Student: How does a binder grip a surface that mixes oily aromatic rings, positive charges and exposed backbone? The target is NADH-quinone oxidoreductase subunit NuoE: MTDHNITMSSDNRQKQKEALLNILSSYSKESRFLLPILQDIQRTFRYLPVEAMKEVATYLDVPESRVYSVATFYKAFTLSPRGRKTIRVCGGTACHLRGGAFILNTLQKELSISSGETTPDGQFTLETVNCLGACALAPVVMVNEKVYGQMTPNLIPSMIEEERNNDV

The starting minibinder has 63 residues: SRRAREYRAFFRWARRNPELYTDGFMRLLDRQERLFERGEKGSKEDREIFEDFFYGYLLLINQ

The two are predicted to dock like this:
């Protein structure tokens, strides 16, 4: 059982390093394995960490620029971490007219991030999406699959706190 | 040759599976196919990236 405060930061780095080394050890040091290695990293970490890509470049003795080029040419690769939960704000015309812009602005302020970003604690990714036919519930916010209709800015802090404490 | 047949199979595979690749890669693939048809070589950087994806494809189909 790990100590929550002291070992989480160093423990997470150690666990990431160990998982990366396990992946690399299953491949010989040949540049032809670049794509399969990145695919294993993506599957394991759910994105391609900058430090992992640097270690891949070293392991295969290829330029970092080649690793980044390959990482940007395959649609399955993500270069930024995703949060534990995704908050989606409807940006459709009906939601916008009913105050969706205020909802988005409040979320950005409360989470201290812009749309498209993930909070530093890894809890939330914020996105804007098109309205998908829920106009009667506008303004709509979704957290993963949960729908919050008729949102107002004053309800956002409690929504965030509830979702921070809920399971995925 | 065998390698030429494998390249042609990969060109077809990538076009039949465009959801796997970004637009940037598909443009690189188009350039590489045109050069291949003319018997020419492109830039070293393009060839290396193409070969990385070609070998990824070969590993996939040989499972």
């Amino acid at each position: 059982m790990t100590d929550h405060n002291i070992t989480m930061s160093s423990d997470n780095r150690q666990k990431q390093k160990e998982a990366l080394l396990n992946i690399l050890s299953s491949y010989s040091k040949e540049s032809r394995f670049l794509l399969p290695i990145l695919q294993d990293i993506q599957r394991t970490f759910r994105y391609l960490p900058v430090e992992a890509m640097k270690e891949v470049a070293t392991y295969l003795d290829v330029p970092e620029s080649r690793v980044y080029s390959v990482a940007t040419f395959y649609k399955a690769f993500t270069l930024s971490p995703r949060g534990r939960k995704t908050i989606r704000v409807c940006g459709g015309t009906a939601c916008h007219l009913r105050g969706g812009a205020f909802i988005l602005n409040t979320l950005q302020k409360e989470l201290s991030i812009s749309s498209g970003e993930t909070t530093p604690d890894g809890q939330f990714t914020l996105e804007t999406v098109n309205c998908l036919g829920a106009c009667a519930l506008a303004p709509v916010v979704m957290v993963n699959e949960k729908v919050y209709g008729q949102m107002t800015p004053n309800l956002i802090p409690s929504m965030i706190e509830e979702e921070r404490n809920n399971d995925v | 040759s065998r390698r030429a047949r494998e390249y042609r199979a990969f060109f077809r595979w990538a076009r039949r599976n465009p959801e796997l690749y970004t637009d940037g890669f598909m443009r690189l693939l188009d350039r590489q196919e045109r050069l291949f048809e003319r018997g020419e070589k492109g830039s070293k950087e393009d060839r290396e990236i193409f070969e990385d994806f070609f070998y990824g494809y070969l590993l996939l189909i040989n499972q």

Tutor: It must cover nonpolar surface while giving buried polar groups partners. Here a binder loop hydrogen-bonds to the target's backbone, while the second and third helices meet target Phe73. All structures and binding outcomes are predictions from a modeled interface, not measurements.

Student: The first trial makes the binder substitutions p.Leu20Gln, p.Leu28Phe and p.Lys41Glu. Leu20 shares a backbone hydrogen bond with target Lys75, Leu28 grazes target Phe73, and Lys41 has no steady partner. What happens?

Tutor: Predicted binding is stronger, so all three carry forward. Gln20 keeps the bond and rests against target Tyr74, while Phe28 packs against Phe73. Added packing may explain it, but no substitution is isolated.

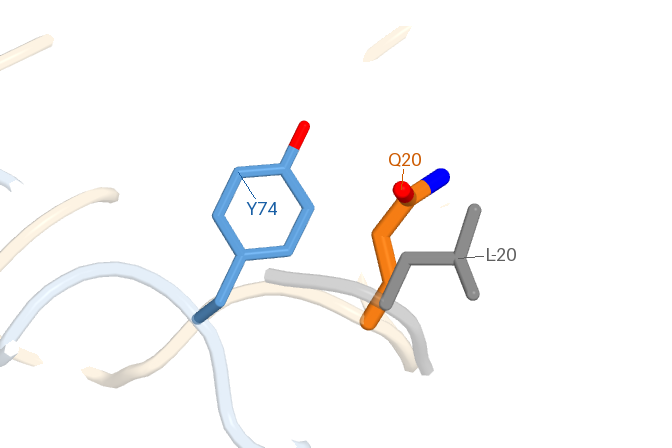
Binder p.Leu20Gln beside target Tyr74, with the old side chain gray, the new orange and target residues blue. In every panel, a dashed line is a polar contact in that particular model; only those that persist from model to model count as bonds in the text.

Student: What about p.Thr22Ser, p.Glu48Asp and p.Leu59Tyr? Loop residue Thr22 hydrogen-bonds to the backbone of target Thr72 and Phe73 and lies against Phe73 through Lys75. Glu48 forms a salt bridge with target Arg66, and Leu59 lacks steady contact.

Tutor: The calculation strongly disfavors them and finds no reliable bound arrangement. Serine keeps threonine's hydroxyl but lacks its methyl, which may help seat the loop.

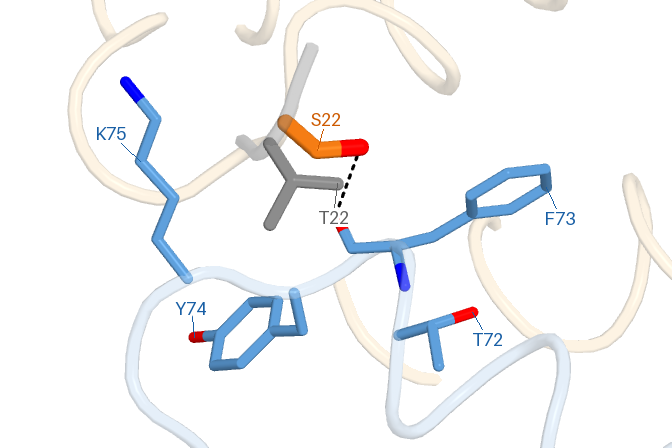
Binder p.Thr22Ser with target Thr72 through Lys75.

Student: And p.Phe25Val, p.Phe28Tyr and p.Phe53Tyr? All three rings touch target Phe73, and Phe53, on the third helix, also meets target Leu35, Val70 and Tyr74.

Tutor: Predicted binding is far weaker, and the placement uncertain. Valine removes aromatic surface, and Tyr53 might push a hydroxyl into oily surroundings.

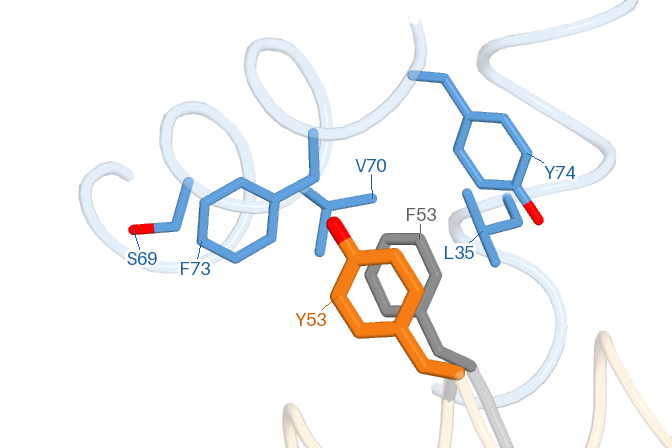
Binder p.Phe53Tyr, overlaid on the earlier pose, with target Leu35, Val70, Phe73 and Tyr74.

Student: How do p.Gln20Leu and p.Glu48Asp fare? Gln20 touches target Tyr74 and Lys75, and Glu48 pairs with target Arg66.

Tutor: The predicted effect is about neutral, so neither is kept. Leu20 loses the Tyr74 packing but retains the backbone bond. Asp48, though shorter, still makes the salt bridge.

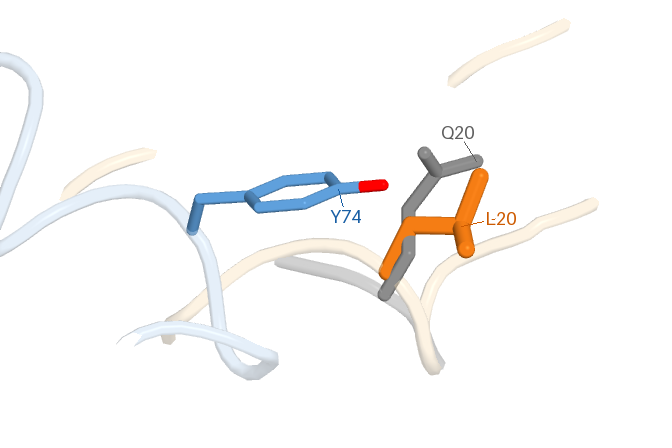
Binder p.Gln20Leu beside target Tyr74.

Student: On the third helix, what of p.Glu45Ile, p.Glu48Gln and p.Ile49Arg? The old residues meet target Ser65 by hydrogen bond, Arg66 by charge and Phe73 by packing, respectively.

Tutor: They are expected to hurt greatly, and no dependable complex emerges. Removing two acids and adding a positive charge near Arg66 probably spoils the electrostatic match.

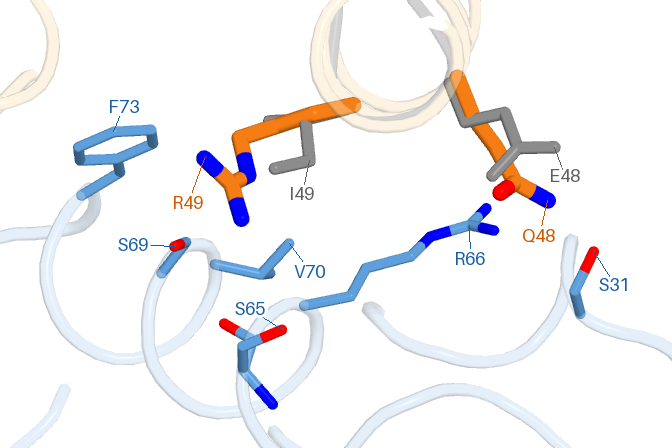
Binder p.Ile49Arg and p.Glu48Gln, overlaid on the earlier pose, with target Ser65, Arg66 and Phe73.

Student: What follows from p.Glu19Tyr, p.Thr22Phe and p.Glu48Asp? Glu19 brushes target Lys75, Thr22 holds the target's backbone, and Glu48 bridges to target Arg66.

Tutor: The predicted effect is strongly negative, with contacts unresolved. Asp48 looked tolerable earlier, so suspicion falls on the loop, where Phe22 adds bulk and lacks a hydroxyl.

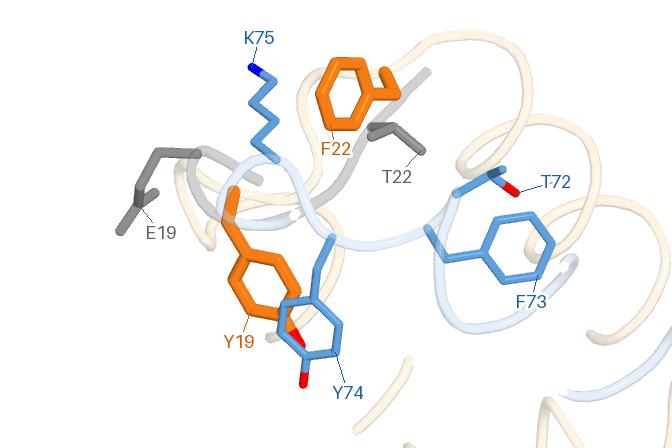
Binder p.Thr22Phe and p.Glu19Tyr, overlaid on the earlier pose, with target Thr72 through Lys75.

Student: Both p.Phe25Met and p.Phe53Met replace rings touching target Phe73. How do they do together?

Tutor: They are heavily disfavored by the calculation, which cannot place the binder reliably. Methionine is nonpolar but flexible, so a flat, rigid shape may matter here.

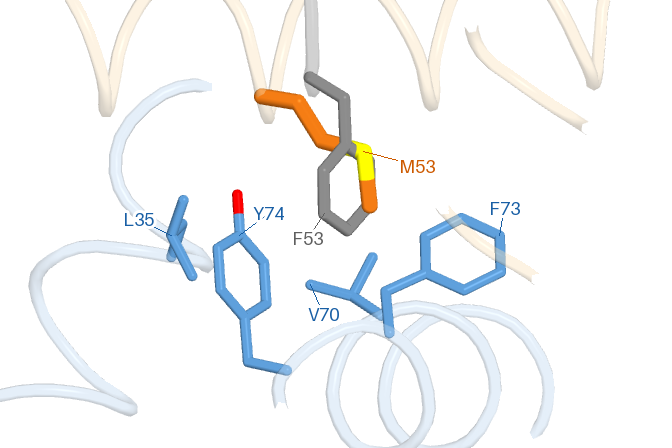
Binder p.Phe53Met with target Leu35, Val70, Phe73 and Tyr74.

Student: And p.Thr22Glu, p.Phe25Met and p.Phe53Glu, all at positions contacting target Phe73?

Tutor: Predicted binding is much weaker, with no trustworthy pose. Burying carboxylates against nonpolar groups and backbone carbonyls would probably be costly.

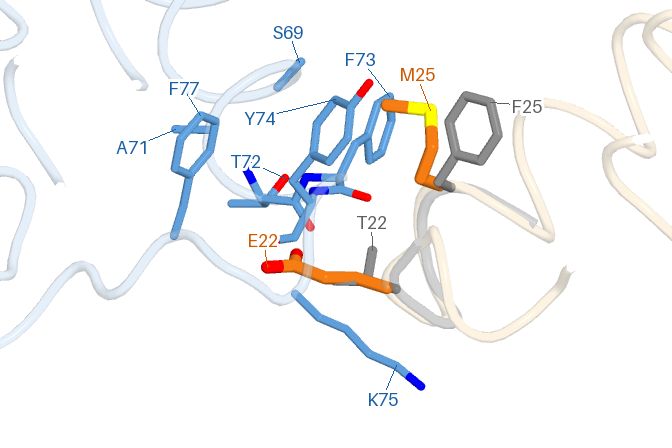
Binder p.Thr22Glu and p.Phe25Met, overlaid on the earlier pose, with target Thr72 through Lys75.

Student: What about p.Glu19Phe and p.Thr22Leu, where Glu19 skims target Lys75 and Thr22 bonds to the target's backbone?

Tutor: The pair is expected to hurt badly, and the docking is uncertain. Leucine cannot hydrogen-bond through its side chain, which suggests this spot needs more than oily bulk.

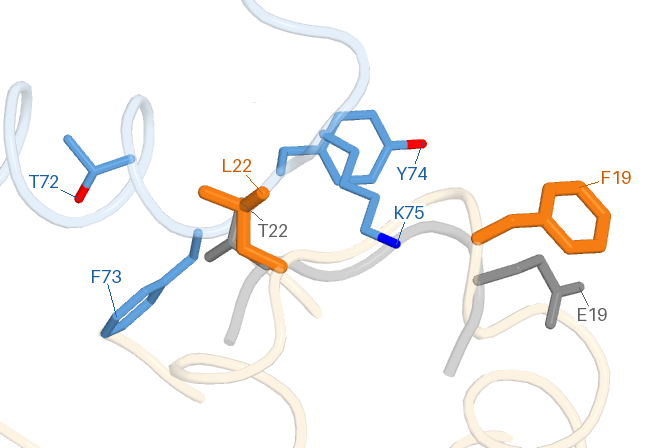
Binder p.Thr22Leu and p.Glu19Phe with target Thr72 through Lys75.

Student: Then come p.Phe28Leu and p.Leu59Tyr. Phe28 lies against target Phe73, while Leu59, on the third helix, has no steady partner. What results?

Tutor: The predicted effect is positive, making this the best design so far. Tyr59 reaches target Tyr27, Phe33 and Pro36, while Leu28 only grazes Phe73. Binder Asp52 gains contact with target Leu34, and binder Thr22 loses its bond to target Thr72 and its packing against Lys75. The newly covered, ring-rich patch plausibly outweighs those losses.

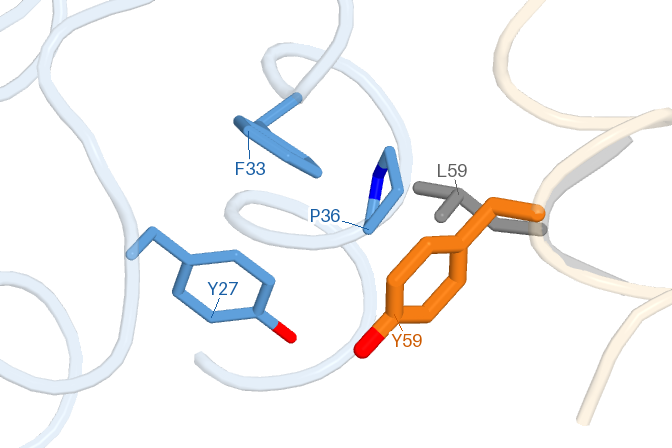
Binder p.Leu59Tyr with target Tyr27, Phe33 and Pro36, the old binder overlaid on the new pose.

Student: From there, what do p.Glu48Ser and p.Tyr55His do? Glu48 pairs with target Arg66, and Tyr55 leans on target Arg32.

Tutor: They make predicted binding far weaker. Both new residues still touch their arginines, but the salt bridge is gone. That loss is a likely cause, though histidine's smaller ring could contribute.

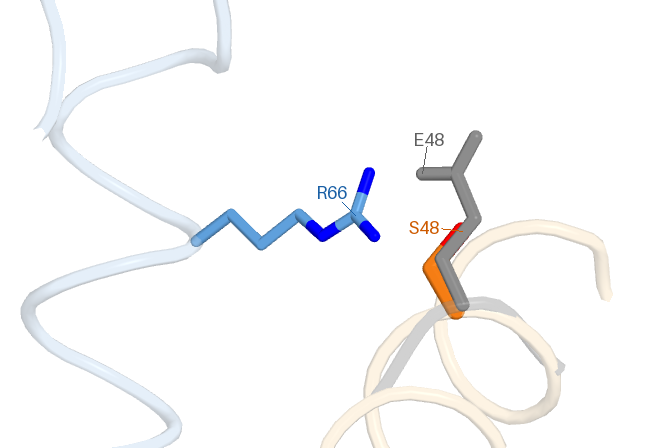
Binder p.Glu48Ser beside target Arg66.

Student: And p.Gly24Gln, p.Phe53Leu and p.Tyr59Leu? Gly24 brushes target Phe73, Phe53 sits among target Leu35, Val70, Phe73 and Tyr74, and Tyr59 covers the patch around target Phe33.

Tutor: The calculation sharply disfavors this trial and leaves its interface undefined. The leucines probably cover less surface than the rings they replace.

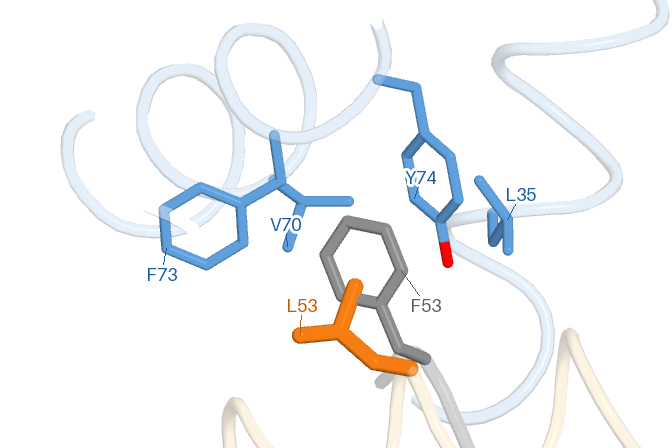
Binder p.Phe53Leu with target Leu35, Val70, Phe73 and Tyr74.

Student: How about p.Tyr21Asn and p.Asp52Lys? Tyr21 rests on target Tyr74, while Asp52 touches target Leu34 and Val70 and forms a salt bridge with Arg66.

Tutor: A large negative effect is predicted, without a reliable pose. Lysine would likely repel Arg66, and asparagine gives up aromatic packing.

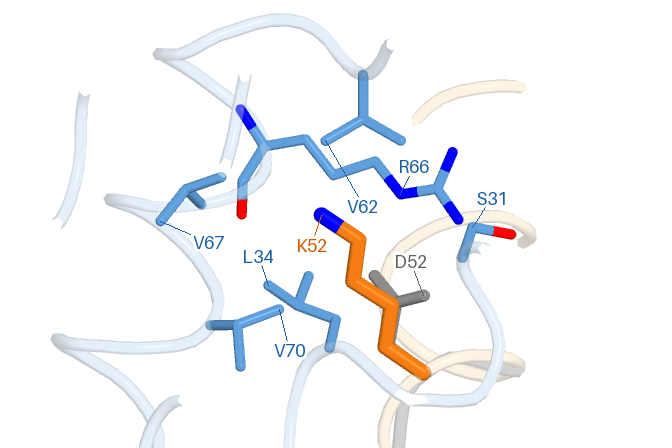
Binder p.Asp52Lys, overlaid on the earlier pose, with target Leu34, Arg66 and Val70.

Student: What of p.Trp13Tyr, p.Gln20Leu and p.Glu48Asp? Trp13, on the first helix, has no steady target contact. Gln20 hydrogen-bonds to target Tyr74 and Lys75, and Glu48 pairs with target Arg66.

Tutor: They are expected to help, and all join the best design so far. Leu20 loses the Tyr74 hydrogen bond but keeps its packing there and the Lys75 backbone bond. Asp48 keeps the salt bridge, and Tyr13 has no steady partner. These contacts do not explain the gain. The Leu20 and Asp48 pair was neutral earlier, but in a different background, so Tyr13 cannot take sole credit.

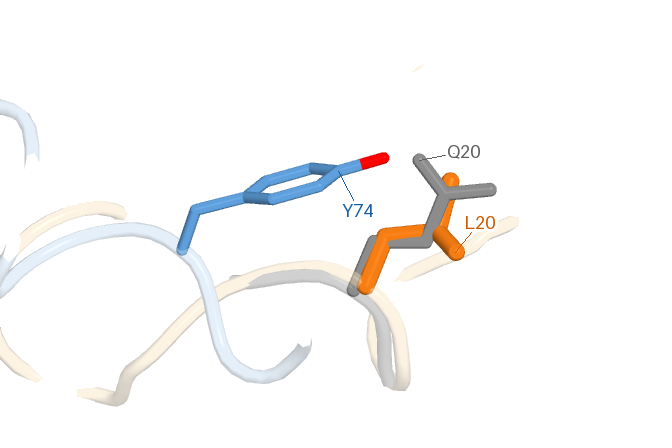
Binder p.Gln20Leu beside target Tyr74.

Student: And p.Leu20Ile, p.Phe25Met and p.Phe53Trp? Leu20 meets target Tyr74 and Lys75, and both phenylalanines press on target Phe73.

Tutor: Binding is predicted to be much weaker, with no clear bound geometry. Tryptophan may be too large for this spot, though the other substitutions could also matter.

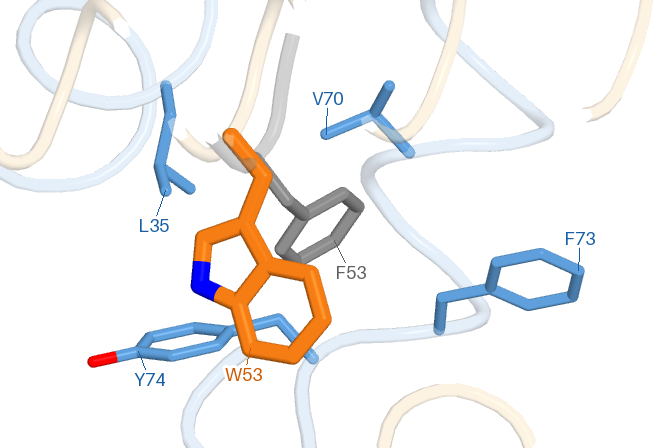
Binder p.Phe53Trp with target Leu35, Val70, Phe73 and Tyr74.

Student: What about p.Glu19Ala, p.Tyr21Met and p.Phe25Tyr? Glu19 grazes target Lys75, while Tyr21 and Phe25 lie against target Tyr74 and Phe73, respectively.

Tutor: They are strongly disfavored by the calculation, and the new contacts are uncertain. Losing the ring at position 21 or crowding in a hydroxyl at 25 could disturb packing.

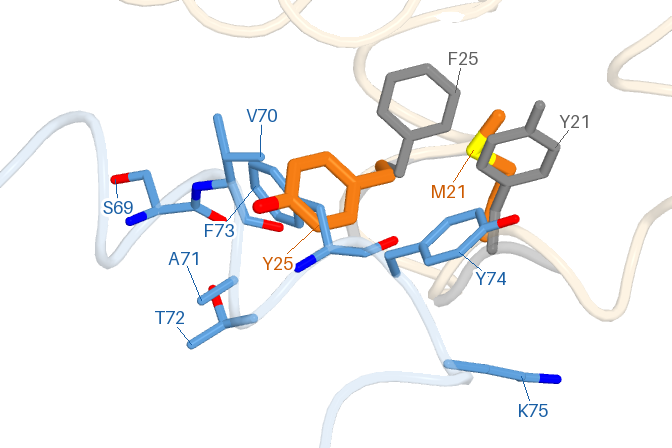
Binder p.Tyr21Met and p.Phe25Tyr, overlaid on the earlier pose, with target Ser69 through Lys75.

Student: Which design is best overall?

Tutor: The one carrying p.Trp13Tyr, p.Lys41Glu, p.Glu48Asp and p.Leu59Tyr, with positions 20 and 28 back at leucine. Its interface is modeled with confidence, and predicted binding is far stronger than at the start: SRRAREYRAFFRYARRNPELYTDGFMRLLDRQERLFERGEEGSKEDRDIFEDFFYGYLYLINQ

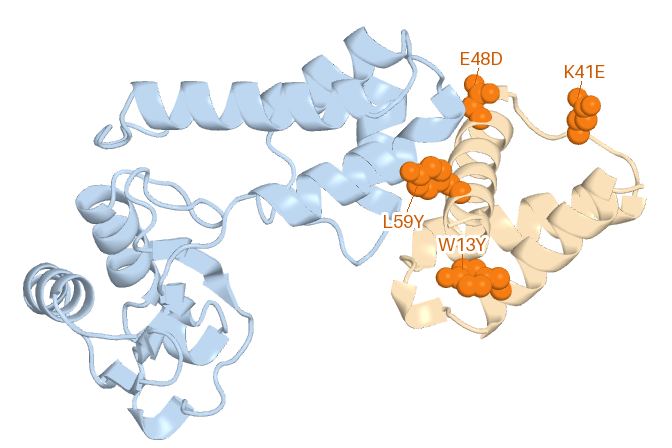
The final complex, with the target pale blue, the binder pale orange and side chains that differ from the start as orange spheres.

Student: So what does this target want from a binder?

Tutor: The predictions favor phenylalanines at binder positions 25 and 53, with nonpolar Ile49, around target Phe73. In the binder's loop, they favor small, hydroxyl-bearing Thr22 against the target's backbone, with Leu20 and aromatic Tyr21 on target Tyr74. Along the third helix, they favor acids at 48 and 52 facing target Arg66, Tyr55 on target Arg32, and Tyr59 reaching target Tyr27, Phe33 and Pro36.

They disfavor designs that replace Thr22, reshape the core rings or make them polar, or remove negative charge near Arg66. Because the substitutions came in groups, each single-position preference remains an inference.